Designing a minibinder against Tolumonas RlpA

The target was the endolytic peptidoglycan transglycosylase RlpA from Tolumonas, or possibly one domain of it. The site was a surface of strands and loops, with aromatic and aliphatic side chains set among charged ones.

Target sequence: MRFSVTTTVLYRCSRVLLLAALFSACTSQEVSYRMRPTKMTVRTDIGSYSGFQFKEYAGPIVNDEEYARMTPRQRRKMGLLSPVYEAPSQRGNNGYEIDGKYYPIWKDIKEYTAEGLASWYGPGFHGRLTANGEVYDQYAISAAHQSLPLPSFIHVTNLDNGRTLVVRVNDRGPFVGDRLLDLSYGAAARLGIVEDGVVRVKIELINAASPLLLSSRN

Starting minibinder, 70 residues: MIKLPGVTLEEFKEYFEQFFDPNWENYERAREYAIAIFEGRMTVEELKEAVDEGDFRFLLRFFAFVQSFL

All structures and outcomes here were computed rather than measured, so real binding may differ.

In the starting model, the binder's fourth helix lay across target Tyr96, Tyr121, Phe125, Phe175 and Val176, reaching from target Arg179 at one end to Arg91 at the other. Helix 1 met target Phe125 and Arg128, and helix 3 touched target Asp99. Each candidate was made from the best design so far, called the reference, and compared with it.

1. Binder Asn23, a loop residue with no consistent target contact, was mutated to Arg. The mutation was predicted to be neutral, and the starting design remained the reference. The binder shifted, and the new arginine lay near target Arg43. With only another positive charge nearby, the longer side chain probably had little to gain.

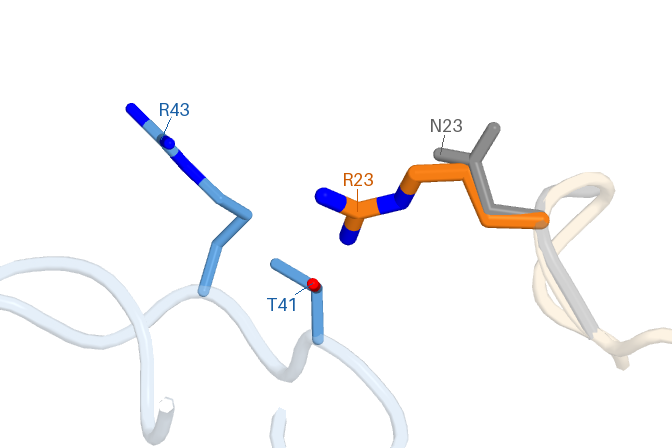
Asn23 to Arg near target Thr41 and Arg43, with the old binder overlaid on the new pose, the old side chain in gray, the new one in orange and target residues in blue. In every panel, a dashed line is a polar contact in that particular model; the text counts only contacts that most of the models share.

2. In the same loop, binder Asp21, which grazed target Arg128, was changed to Glu. Predicted binding was weaker, so the mutation was dropped. The candidate could not be placed reliably on the target. Since the charge was unchanged, the extra methylene may have suited this loop poorly.

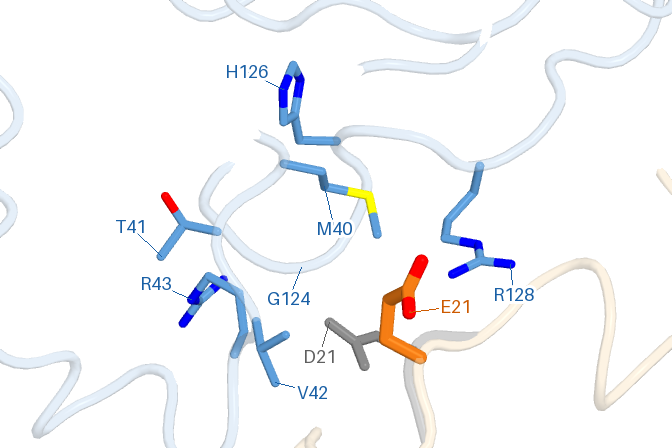
Asp21 to Glu, overlaid on the earlier pose near target Arg43, Gly124, Arg128 and neighbors.

3. Binder Val44 in helix 3, which rested against target Asp99, became Asn. Predicted affinity decreased, and valine stayed. No dependable binding geometry emerged, but asparagine is more polar than valine and a poor helix former, so it may have unsettled the local packing.

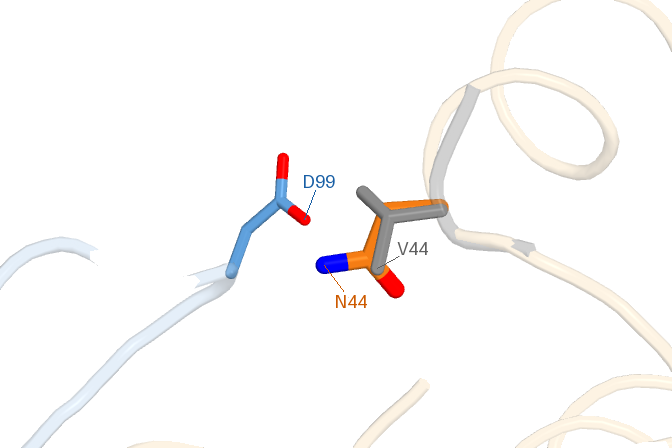
Val44 to Asn, overlaid on the earlier pose beside target Asp99.

4. This candidate combined Val44 to His with Ala64 to Trp. Binder Val44 had touched target Asp99, while Ala64 in helix 4 sat against target Tyr96 and Phe175. The pair was predicted to impair binding severely and was discarded. The binder's placement was uncertain. Tryptophan may have been too bulky for a space that fitted a methyl group, although neither mutation was tested alone.

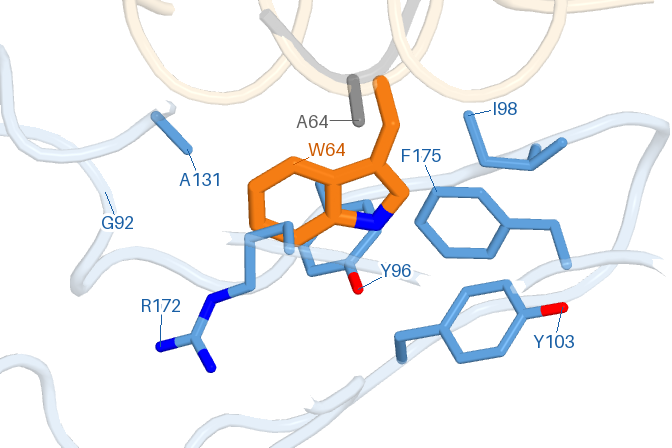
Ala64 to Trp, overlaid on the earlier pose among target Tyr96, Ile98, Phe175 and neighbors.

5. Binder Arg61 in helix 4 was mutated to Pro. The arginine had formed salt bridges with target Asp171 and Asp182, hydrogen bonded to Tyr121 and the Arg172 backbone, and lain against Tyr121, Phe125 and Phe175. The change was predicted to be deleterious and was not kept. No trustworthy pose resulted. Proline cannot supply those charged contacts and tends to break a helix, and either could account for the loss.

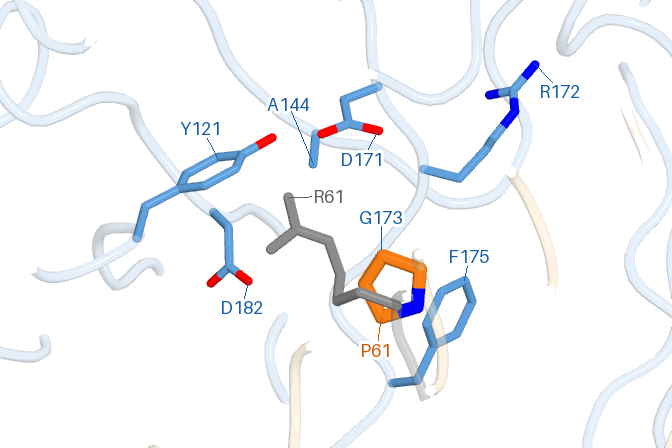
Arg61 to Pro, with target residues including Tyr121, Asp171, Phe175 and Asp182.

6. Ile2 to Thr was paired with Phe58 to His. Binder Ile2, in the N-terminal loop, had brushed target Asp99, and Phe58 in helix 4 had leaned on target Phe125. Predicted binding was stronger, and this candidate became the reference. In a shifted pose, His58 kept the Phe125 contact and added target Ile46, while Thr2 only skimmed target Glu97. Binder Arg57 also reached Ile46, though Arg61 lost its hydrogen bond to the target Arg172 backbone. Histidine may have offered a flat ring better suited to partly polar surroundings, but the two mutations' effects could not be separated.

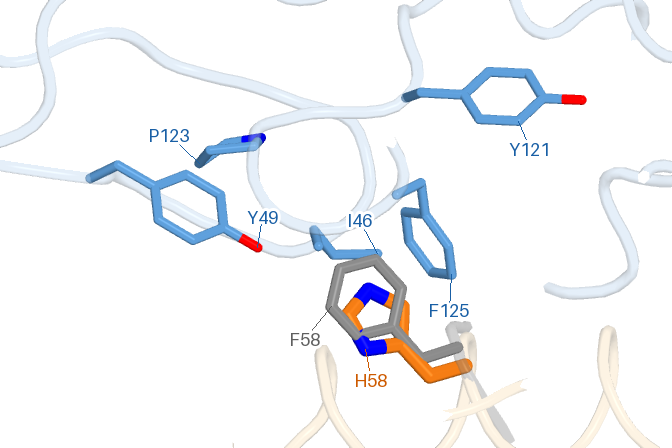
Phe58 to His, with target Ile46, Tyr49, Tyr121, Pro123 and Phe125.

7. Binder Asp21, still in marginal contact with target Arg128, was changed to Asn. Predicted affinity increased, and Asn21 joined Thr2 and His58 in the reference. The asparagine itself only lightly touched target Gly124 and Arg128, but the pose moved. Binder Phe20 gained contact with target Phe125, as did binder His58 with target Tyr121. Binder Arg57 left target Ile46 and hydrogen bonded to the Trp120 backbone, while binder Arg61 lost its salt bridge to target Asp182. Taken with the glutamate result, this suggested that a short, neutral side chain helped the loop settle against the target.

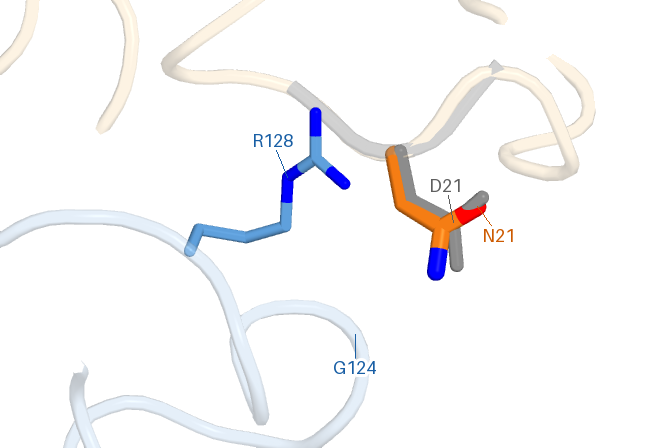
Asp21 to Asn near target Gly124 and Arg128, with the old binder overlaid on the new pose.

8. Near the end of helix 4, binder Phe69, which lay against target Arg91, became Tyr. Predicted binding was much weaker, and the reference stood. Tyrosine still met Arg91 and added target Gly133, and binder Ser68 gained contacts with target Gly92. However, the shifted binder lost hydrogen bonds from its Glu17 and Gln18 backbones to target Arg128, and from its Arg57 to the target Trp120 backbone. Accommodating the hydroxyl may have cost more elsewhere than it gained locally.

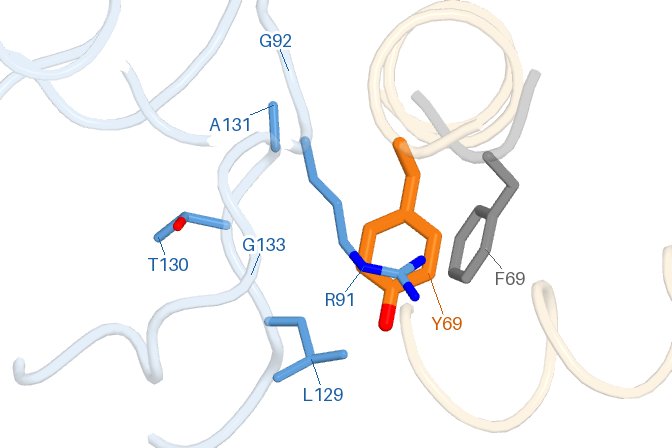
Phe69 to Tyr, with target residues including Arg91, Gly92, Leu129 and Gly133.

9. Asn21 to Asp was combined with Glu53 to Lys. Binder Asn21 had grazed target Gly124 and Arg128, and Glu53 in helix 4 had formed a salt bridge with target Arg179. Together they were predicted to be strongly deleterious, and neither was retained. The pose changed, with Lys53 against target Ile46 and Asp21 just reaching Arg128. Binder Phe20 left target Phe125, and binder His58 lost a hydrogen bond to the target Tyr121 backbone. Undoing the mutation from candidate 7 probably contributed, and losing the salt bridge through charge reversal may have added to it.

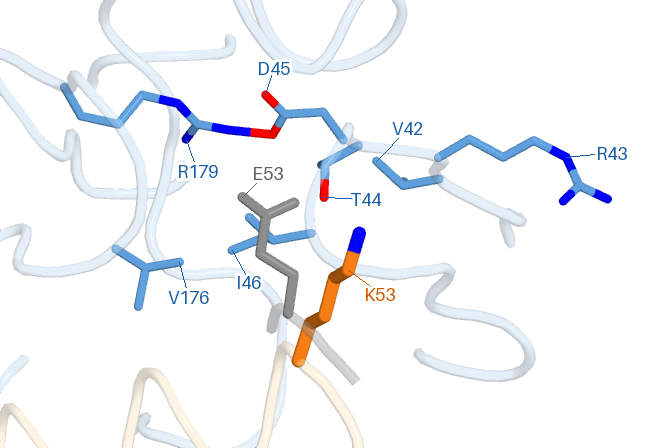
Glu53 to Lys, with target residues including Ile46, Val176 and Arg179.

10. The next candidate carried Glu49 to Phe and Glu53 to Leu. Binder Glu49 in helix 3 had no persistent target contact, whereas Glu53 paired with target Arg179. Predicted affinity decreased sharply, so both glutamates stayed. Phe49 found no stable partner, Leu53 rested on target Val176, and binder His58 lost its contacts with target Tyr121 as the pose moved. Hydrophobic contact may have been a poor substitute for the salt bridge, though an effect of Phe49 could not be excluded.

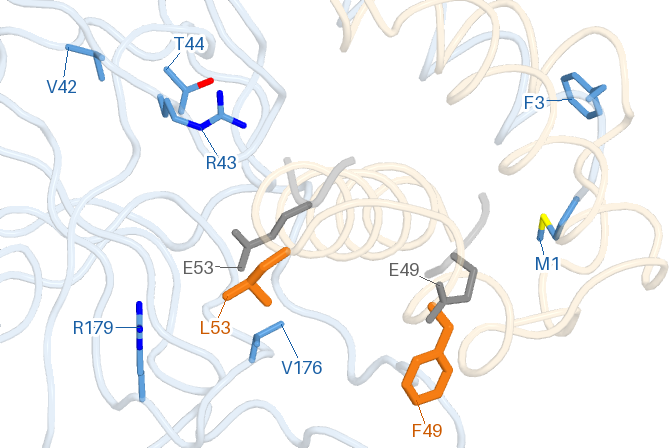
Glu53 to Leu and Glu49 to Phe, with target residues including Arg43, Val176 and Arg179.

11. Binder Phe19 in helix 1, which contacted target Phe125, was mutated to His. This was predicted to improve binding, and the candidate became the reference. His19 stayed against Phe125 and added a hydrogen bond to the target Leu129 backbone. In the adjusted pose, the binder's Gln18 backbone switched from target Arg128 to the Leu129 backbone, and binder Asn21 bonded to the backbones of target Gly124 and His126. Binder His58 lost its contacts with target Tyr121. The likely advantage was a ring that could both pack and hydrogen bond along this target loop.

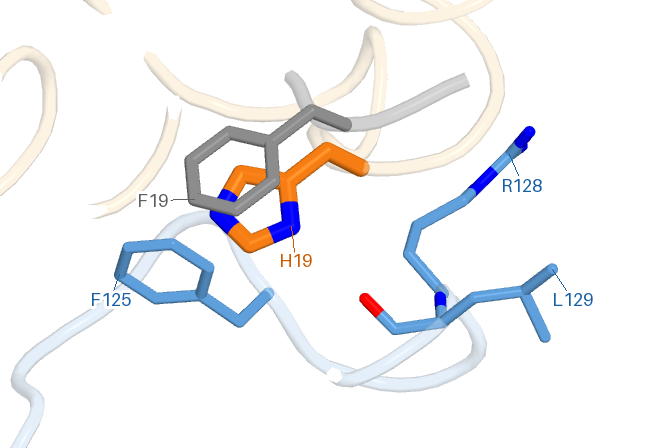
Phe19 to His, with target Phe125, Arg128 and Leu129.

12. Phe69 to Tyr was tried on this new reference, where the binder's phenylalanine still leaned on target Arg91. It was predicted to weaken binding greatly and was rejected. Tyr69 kept the Arg91 contact, but the binder moved, losing the backbone hydrogen bonds from Glu17 to target Arg128 and from Gln18 to target Leu129. Binder Phe20 also left target Phe125. Again the cost appeared to fall around the end of helix 1.

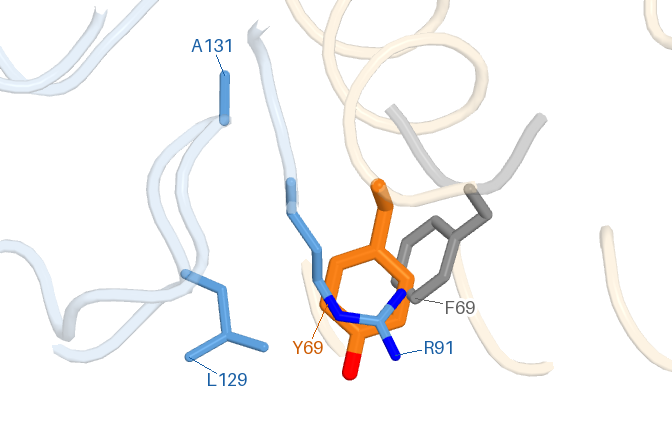
Phe69 to Tyr, with target Arg91, Leu129 and Ala131.

13. Ile37 to Val was combined with Phe69 to Tyr. Binder Ile37 in helix 2 made no regular target contact, and Phe69 touched target Arg91. Predicted binding was far weaker, leaving the reference unchanged. Val37 likewise had no steady partner, and Tyr69 stayed on Arg91, while binder Glu17, Gln18 and Asn21 lost backbone hydrogen bonds to the target in a shifted pose. Given candidate 12, the tyrosine was probably enough to explain this.

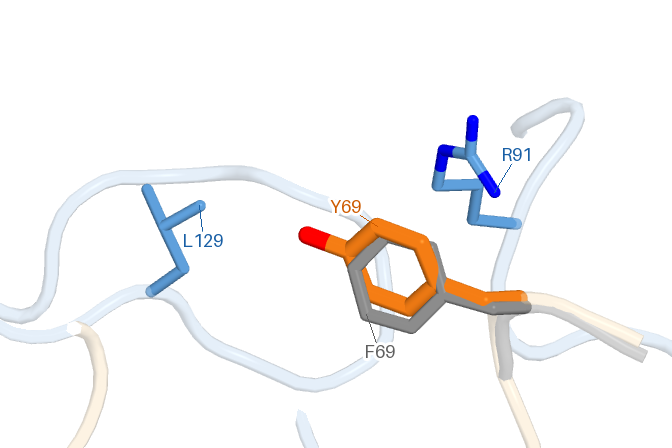
Phe69 to Tyr, shown beside target Arg91 and Leu129.

14. Gly54 to Met accompanied Phe69 to Tyr. Binder Gly54 in helix 4 had lightly touched target Ile46 and Gly47, with Phe69 on target Arg91. A large decrease in affinity was predicted, and both mutations were dropped. Met54 reached target Gly122 and Tyr69 retained Arg91, but the displaced binder lost hydrogen bonds from Glu17, Gln18 and His19 to target Arg128 and Leu129. The new methionine contact apparently did not offset the tyrosine, and its own effect remained unknown.

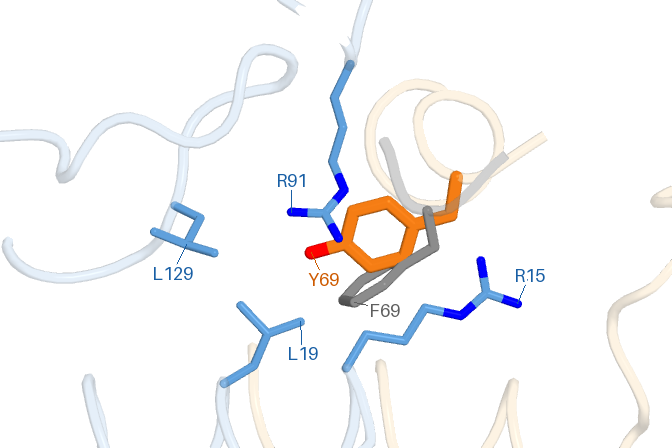
Phe69 to Tyr near target Arg15, Leu19, Arg91 and Leu129, with the old binder overlaid on the new pose.

15. Thr2 to Ile was paired with Phe69 to Tyr. Binder Thr2 had no consistent contact in this reference, and Phe69 sat on target Arg91. The combination was predicted to be highly deleterious and was not adopted. Ile2 brushed target Asp99, and Tyr69 both touched and hydrogen bonded to Arg91. Yet the pose shifted, and binder Glu17, Gln18 and His19 again lost their hydrogen bonds to the target, which probably outweighed the new one.

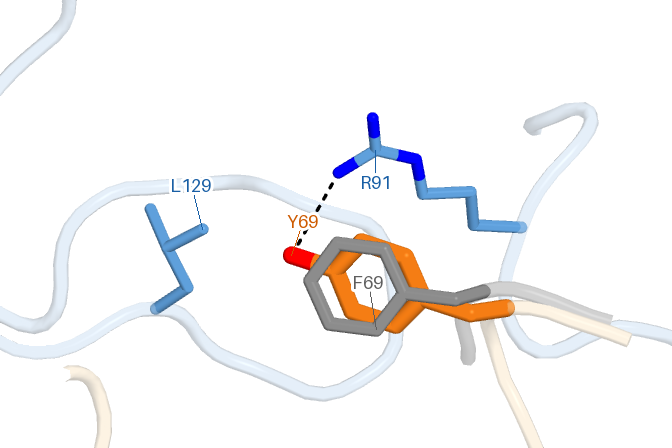
Phe69 to Tyr near target Arg91 and Leu129, with the old binder overlaid on the new pose.

The best design was candidate 11, carrying Ile2 to Thr, Phe19 to His, Asp21 to Asn and Phe58 to His. Its predicted binding was much stronger than that of the starting design, and its interface was modelled with confidence.

Final sequence: MTKLPGVTLEEFKEYFEQHFNPNWENYERAREYAIAIFEGRMTVEELKEAVDEGDFRHLLRFFAFVQSFL

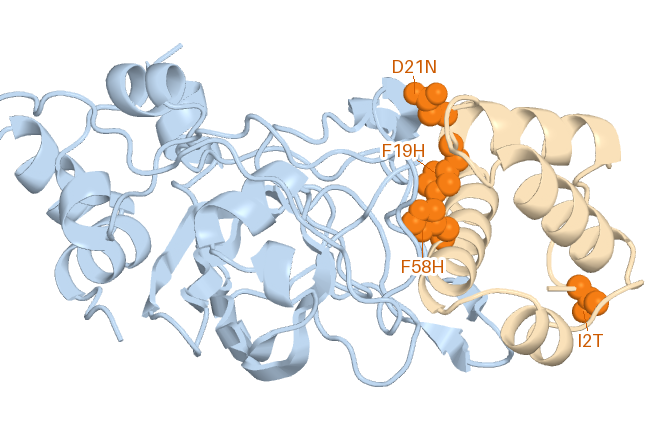
The final complex, with the target in pale blue, the binder in pale orange and the side chains that differ from the start as orange spheres.

Overall, the predictions favored a binder whose fourth helix carried most of the interface. Its hydrophobic residues covered the site: Phe56 on target Val176, Leu60 on target Ile98 and Phe175, the small Ala64 on target Tyr96 and Phe175, and Phe65 on target Leu129 and Thr130. Complementary charges accompanied them, with binder Glu53 paired with target Arg179, and binder Arg57 and Arg61 with target Asp182. Binder His58, introduced together with Thr2, touched target Phe125 and bonded to the Pro123 backbone. Along the target stretch from Gly124 to Leu129, the predictions favored a hydrogen-bonding ring at binder position 19 and a short, neutral amide at 21.

The clearest thing to avoid was tyrosine in place of binder Phe69, since every candidate carrying it had much weaker predicted binding. The predictions also disfavored acidic residues at binder position 21, asparagine at 44 and proline at 61. Tryptophan at 64 and replacement of Glu53 looked unfavorable too, though that evidence came only from paired mutations.